# Designing a minibinder against a Planctomycetota GDP-mannose pyrophosphatase

This site poses a problem of mixed chemistry. A strand of the target offers backbone hydrogen bonds, but the side chains on and around it combine arginine and glutamate with aromatic and aliphatic groups. A binder has to cover the nonpolar surface while accommodating the charges beside it.

The target is a GDP-mannose pyrophosphatase from Planctomycetota, possibly a single domain of it: MSLPHSEIVLQTRKFQIIRKELAGSPEPIRYVIRHPGAVAILPVLDDGRLVFVKNYRVSIDAELLEIPAGTREPGESAEQTAIRELEEETGYRARVWRQLCEFYTSPGITDEKMTLFLAQSLESGQPRPAPDERLEPCLLTFEEALTAVSKGVVRDAKSLVAILFYQNMMRQ

The starting design is a 74-residue minibinder: EEFEVEVELSESGEFYTIHVDSPRGENVFVLREFFEELAEKGQSLRFDLLDLDEEVELKLDPSGYARARRRRRR

All structures and outcomes here are computed by a model that assesses predicted interfaces; none is measured.

At the start, the binder's second strand pairs with the target through backbone hydrogen bonds, from binder F29 to target W97 and from binder L31 to target R95. Binder L50, in a loop, rests against target R98, L100 and M169. Every mutation is in the binder, and each mutant is built on and compared with the running best.

## The paired strand and the loop at position 50

The first mutant combines V30Y, L31Y and L50W, and the modelled interface deteriorates. Binder V30 only grazes target R95 and V96 in the starting design, while L31 packs against target I83 and R95. With larger aromatics at all three positions, the model cannot place the binder reliably. Crowding along the paired strand is plausible, but no single mutation can be blamed, and the starting design remains the running best.

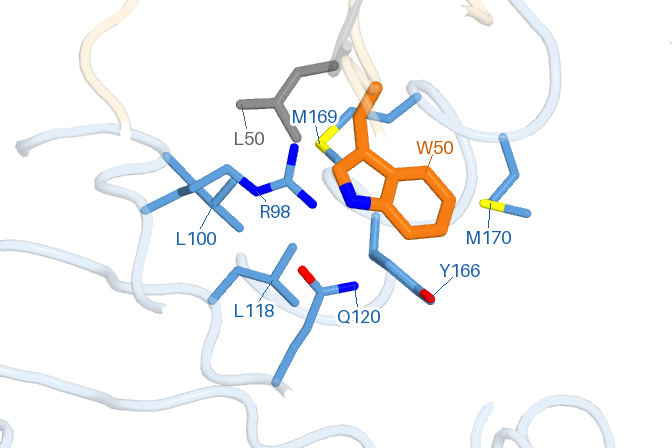
L50W overlaid on the earlier pose near target R98, L100 and M169, with the old side chain in gray, the new one in orange and target residues in blue. Each close-up shows one of several predicted models, with close polar atoms joined by dashes; the text goes by what most predictions agree on, which may be fewer bonds.

F15D with L50Q is disfavored by the calculation. Binder F15, on the first strand, originally lies against target E79, so an aspartate there could bring like charges together. Glutamine at 50 offers a polar amide where leucine met target L100 and M169. Both explanations are tentative, since the mutant has no dependable pose.

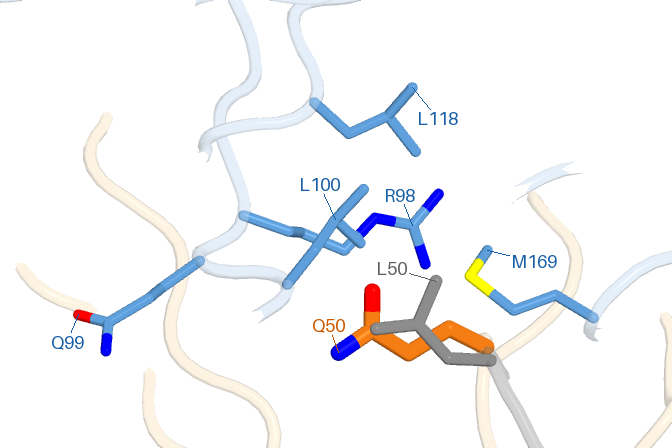
L50Q overlaid on the earlier pose, beside target R98, L100 and M169.

With F29Q alone, the modelled interface worsens. The phenylalanine sits among target E79, I83, W97 and F117, and without it the binder's placement becomes uncertain. Glutamine could still make the backbone hydrogen bond, which suggests that the ring's fit in this largely nonpolar patch is what matters.

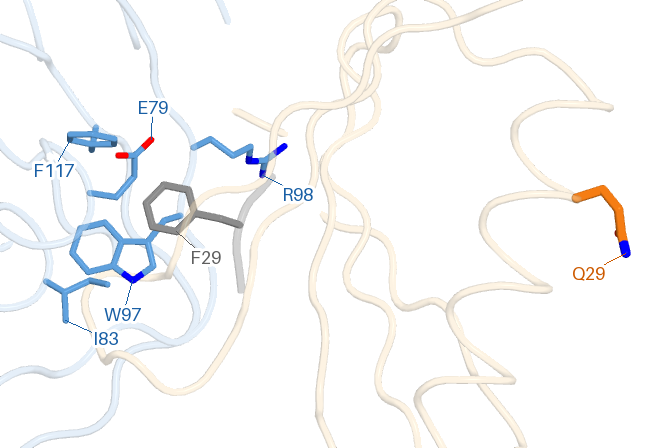
F29Q overlaid on the earlier pose, among target E79, I83, W97 and F117.

## Around target R95 and R98

The calculation favors F34Y, which becomes the running best. This residue in the binder's first helix packs against target R95 both before and after. Tyrosine keeps the ring and adds a hydroxyl that may suit the polar surroundings, although no new contact accounts for the gain.

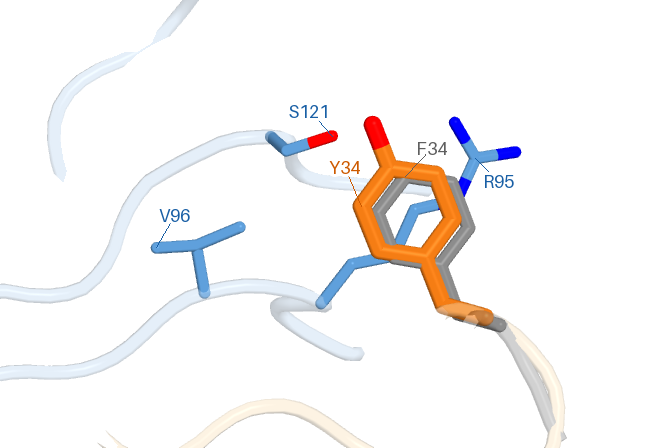
F34Y with target R95, V96 and S121.

S12D, L31S and F47L together improve the modelled interface, and all three are carried forward. Binder S31 keeps the backbone hydrogen bond and packing with target R95 but gives up the leucine's contact with I83. Binder F15 shifts from target E79 onto I83 and W97, perhaps using the freed space, while binder E14 loses its hydrogen bond to target Q80. The new loop residue D12 makes no lasting contact, and L47, on the third strand, only brushes target V96 and R98. The individual contributions cannot be separated.

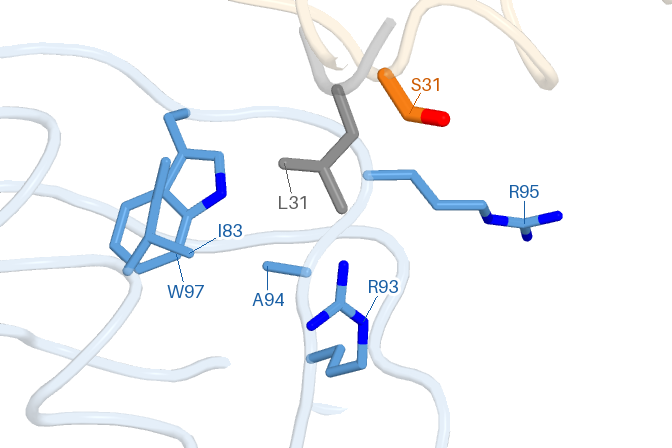
L31S near target I83, R95 and W97.

The next mutant, V28F with L50W, is also favored and becomes the running best. On the paired strand, F28 covers target R98 as valine did, now with a flat face that suits an arginine. Binder W50 trades target L100 for R98 and M170 while keeping M169. Elsewhere, binder D12 gains a hydrogen bond to target Q80, and F15 regains target E79 but leaves W97. Tryptophan is therefore acceptable at 50 in this background, so the first mutant may have suffered from its tyrosines.

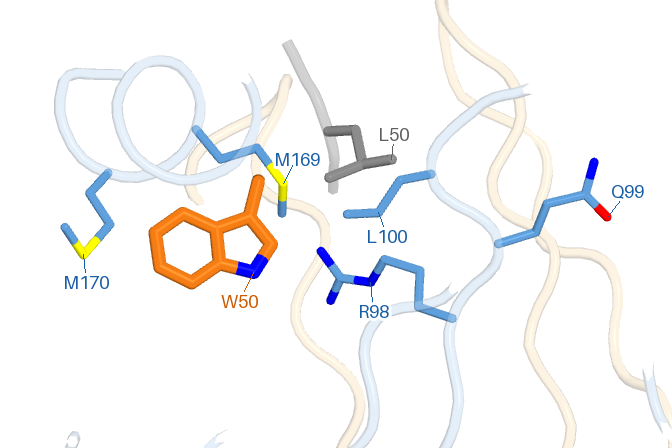
L50W beside target R98, M169 and M170.

With F28W, S31R and L45M, the modelled interface deteriorates sharply. Binder W28 reaches target V96 as well as R98, and M45, like the leucine before it, hardly meets V96. Binder R31 preserves the backbone bond and adds packing on target I83, but brings its positive charge close to target R93. That repulsion is a likely contributor, though it is not tested alone.

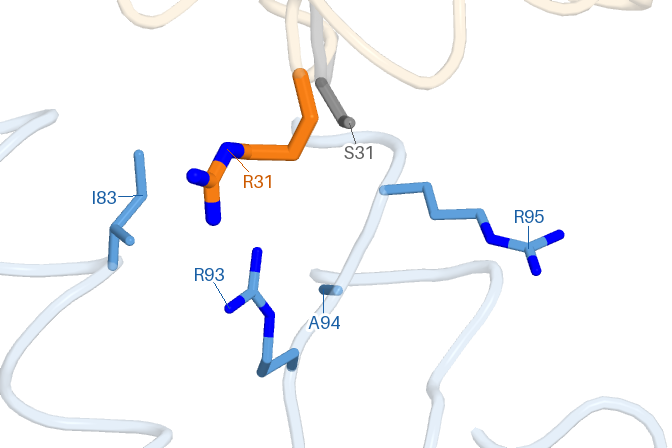
S31R near target I83, R93 and R95.

F28E, F29W and V30A are strongly disfavored as a set. They remove the ring over target R98, enlarge the one against target W97 and F117, and shorten a side chain that only skims target R95. No trustworthy pose results, so there is no evidence that E28 pairs with the arginine or that W29 fits the phenylalanine's place.

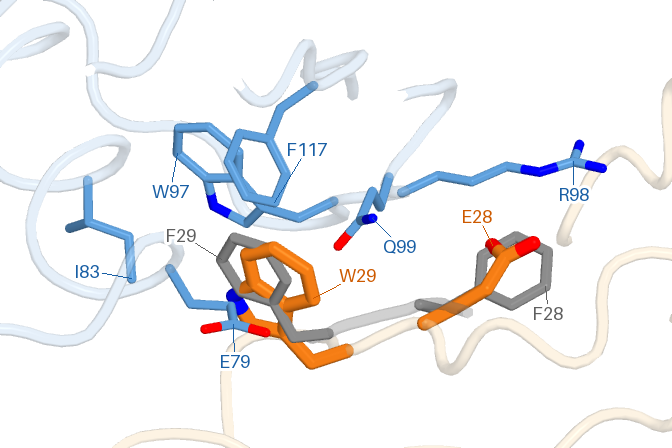
F29W and F28E with target I83, W97, R98 and F117.

## The target's C-terminal helix and the flanks of the strand

The modelled interface improves with F15W, D48P and W50Y, giving a new running best. Binder W15 leaves target E79 and Q80 and lies across I83, R95 and W97, a surface well suited to a broad ring. Binder P48 retains the aspartate's backbone hydrogen bond to target R98, so that bond does not need the acidic side chain.

Binder Y50 leaves target R98 and M170 for F165 and Q172, keeps M169 and hydrogen-bonds to N168. Tyrosine can thus serve both the nonpolar and the polar groups of this helix. Binder V30 also settles on target V96, and binder L52 on target Y166 and M169. The combination gains despite losing the bonds from binder D12 to target Q80 and from binder N27 to target Q99.

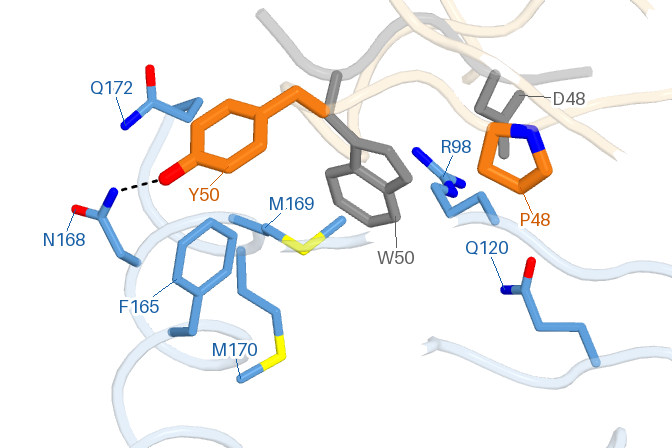
W50Y and D48P with target R98, F165, N168, M169 and Q172.

E26Q with F28K makes the modelled interface much worse. On the paired strand, Q26 loses the glutamate's salt bridge to target R98, while K28 replaces ring packing with a positive charge near that same arginine. Binder Y50 also loses its contacts with target F165 and N168. Both mutations make the binder more positive beside R98, which probably explains part of the loss.

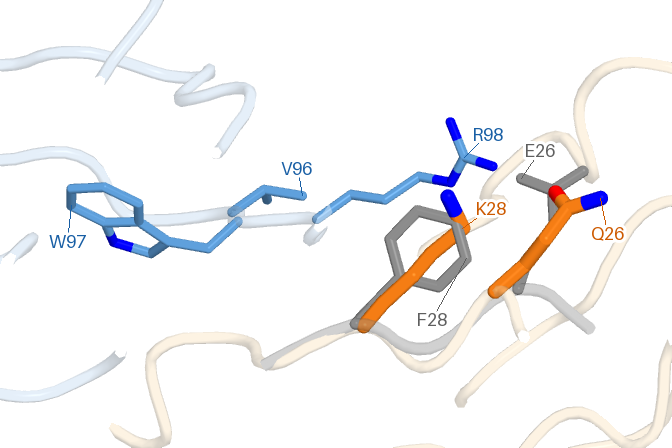
F28K and E26Q with target V96, W97 and R98.

S22T with F35L is favored by the calculation, and both are kept. Neither position, one in a loop and one in the first helix, touches the target steadily before or after. Elsewhere, binder R24 gains a hydrogen bond to the backbone of target L100, binder N27 pairs again with target Q99, and binder Y34 reaches target S121. Binder Y50 slips off target Q172, and L52 off Y166 and M169. The effect seems indirect, perhaps a small change in how the binder sits.

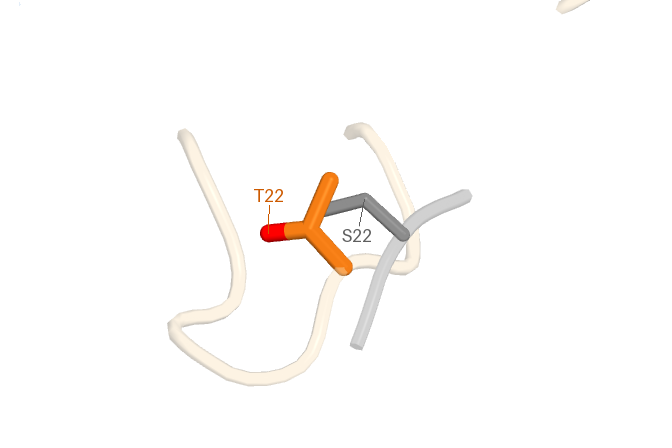
S22T, with the old binder overlaid on the new pose and no target residue close enough to be drawn.

## The charged residues along the strand

For F29R with L49Q, the modelled interface deteriorates markedly. Binder R29 forms a salt bridge with target E79 and keeps its backbone bond to W97, but loses the ring's packing on I83, W97 and F117. Binder Q49 gives up a marginal loop contact with target R98. The bonds from binder R24 and N27 disappear too, as does a salt bridge between binder E37 and target R95. As with F29Q, a polar side chain appears a poor substitute for the ring, even with a charged partner.

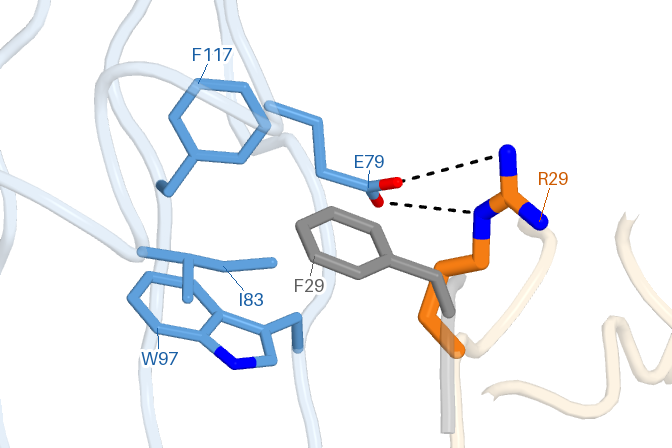
F29R among target E79, I83, W97 and F117.

The calculation heavily disfavors the combination of S31D, Y34D and Y50L. Binder D31 loses the backbone bond to target R95. Binder D34 makes a salt bridge with that arginine but gives up the tyrosine's packing on target V96 and S121. Binder L50 touches target R98 and M169, abandoning F165 and N168. The bonds from binder R24 and N27 are lost as well, so the damage is too widespread to assign to one mutation.

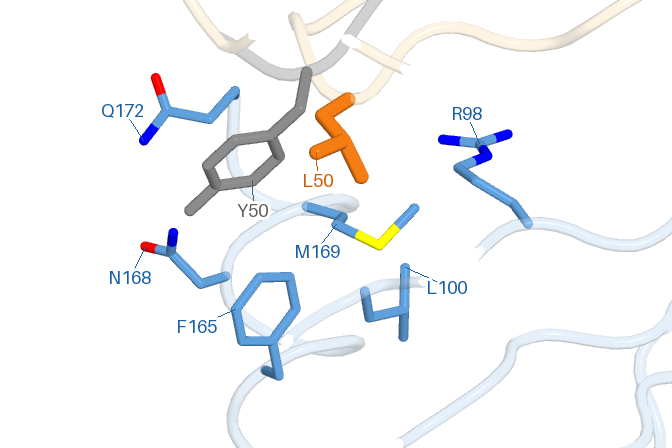
Y50L with target R98, F165, N168 and M169.

L47D alone causes a large deterioration in the modelled interface. The leucine only grazes target V96, whereas the aspartate gains a salt bridge with target R98, and binder R24 loses its bond to target L100. These contacts hardly explain so large a loss. The leucine may support the binder's own fold, or the aspartate may be costly to take out of water.

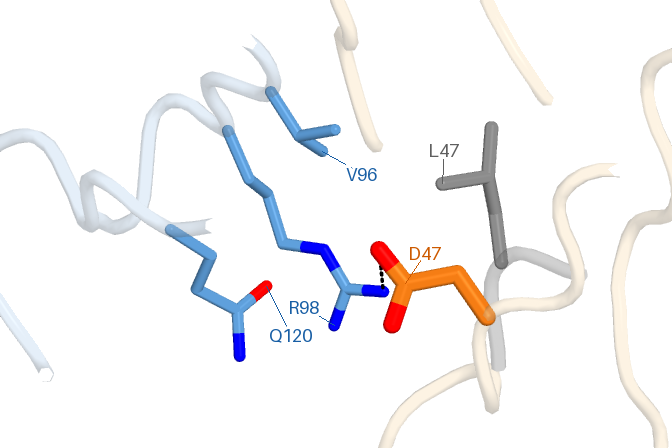
L47D near target V96, R98 and Q120.

R24K with E26D leaves the modelled interface essentially unchanged. Binder K24 keeps the arginine's contacts with target F165 and the L100 backbone, adding a bond to the Q99 backbone and packing on L100. Binder D26 forms a salt bridge with target R98, which E26 by now scarcely reaches. These charge-preserving swaps add contacts without a clear benefit, and the running best stands.

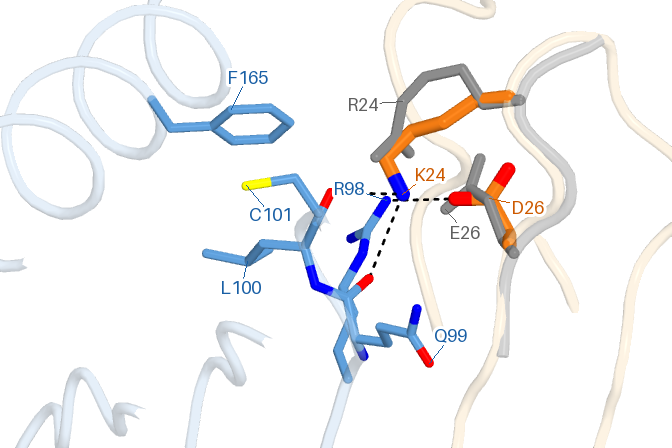
R24K and E26D with target R98, Q99, L100 and F165.

## The whole interface

The best design overall is the mutant that introduces S22T and F35L. It also carries S12D, F15W, V28F, L31S, F34Y, F47L, D48P and L50Y. The calculation strongly favors it over the start and predicts its interface with confidence.

Its sequence is: EEFEVEVELSEDGEWYTIHVDTPRGENFFVSREYLEELAEKGQSLRLPLYDLDEEVELKLDPSGYARARRRRRR

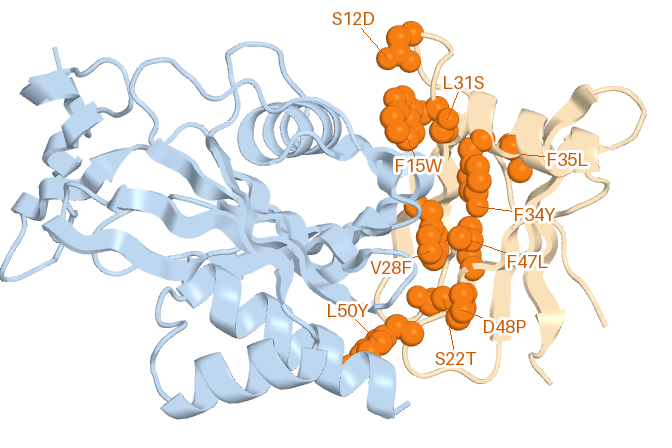
The final complex, with the target in pale blue, the binder in pale orange and side chains that differ from the start as orange spheres.

The predictions favor a binder whose strand pairs with the target backbone, through binder positions 27, 29 and 31 to target Q99, W97 and R95, with aromatic side chains around it. The clearest preferences are phenylalanine at binder position 29, against target I83, W97 and F117, and tyrosine at 34, over target R95. Support for the others comes from combined mutations: tryptophan at 15 across target I83 and W97, phenylalanine at 28 over target R98, a small neutral residue at 31, and tyrosine at 50 against target F165, N168 and M169. Binder position 24 accepts arginine or lysine to reach the target backbone at L100.

The calculation argues against positive charge near target R93 or R98, and against trading nonpolar side chains for salt bridges. Mutants that make such a trade at binder position 29, 34 or 47 all gain the bridge and still have a much poorer modelled interface.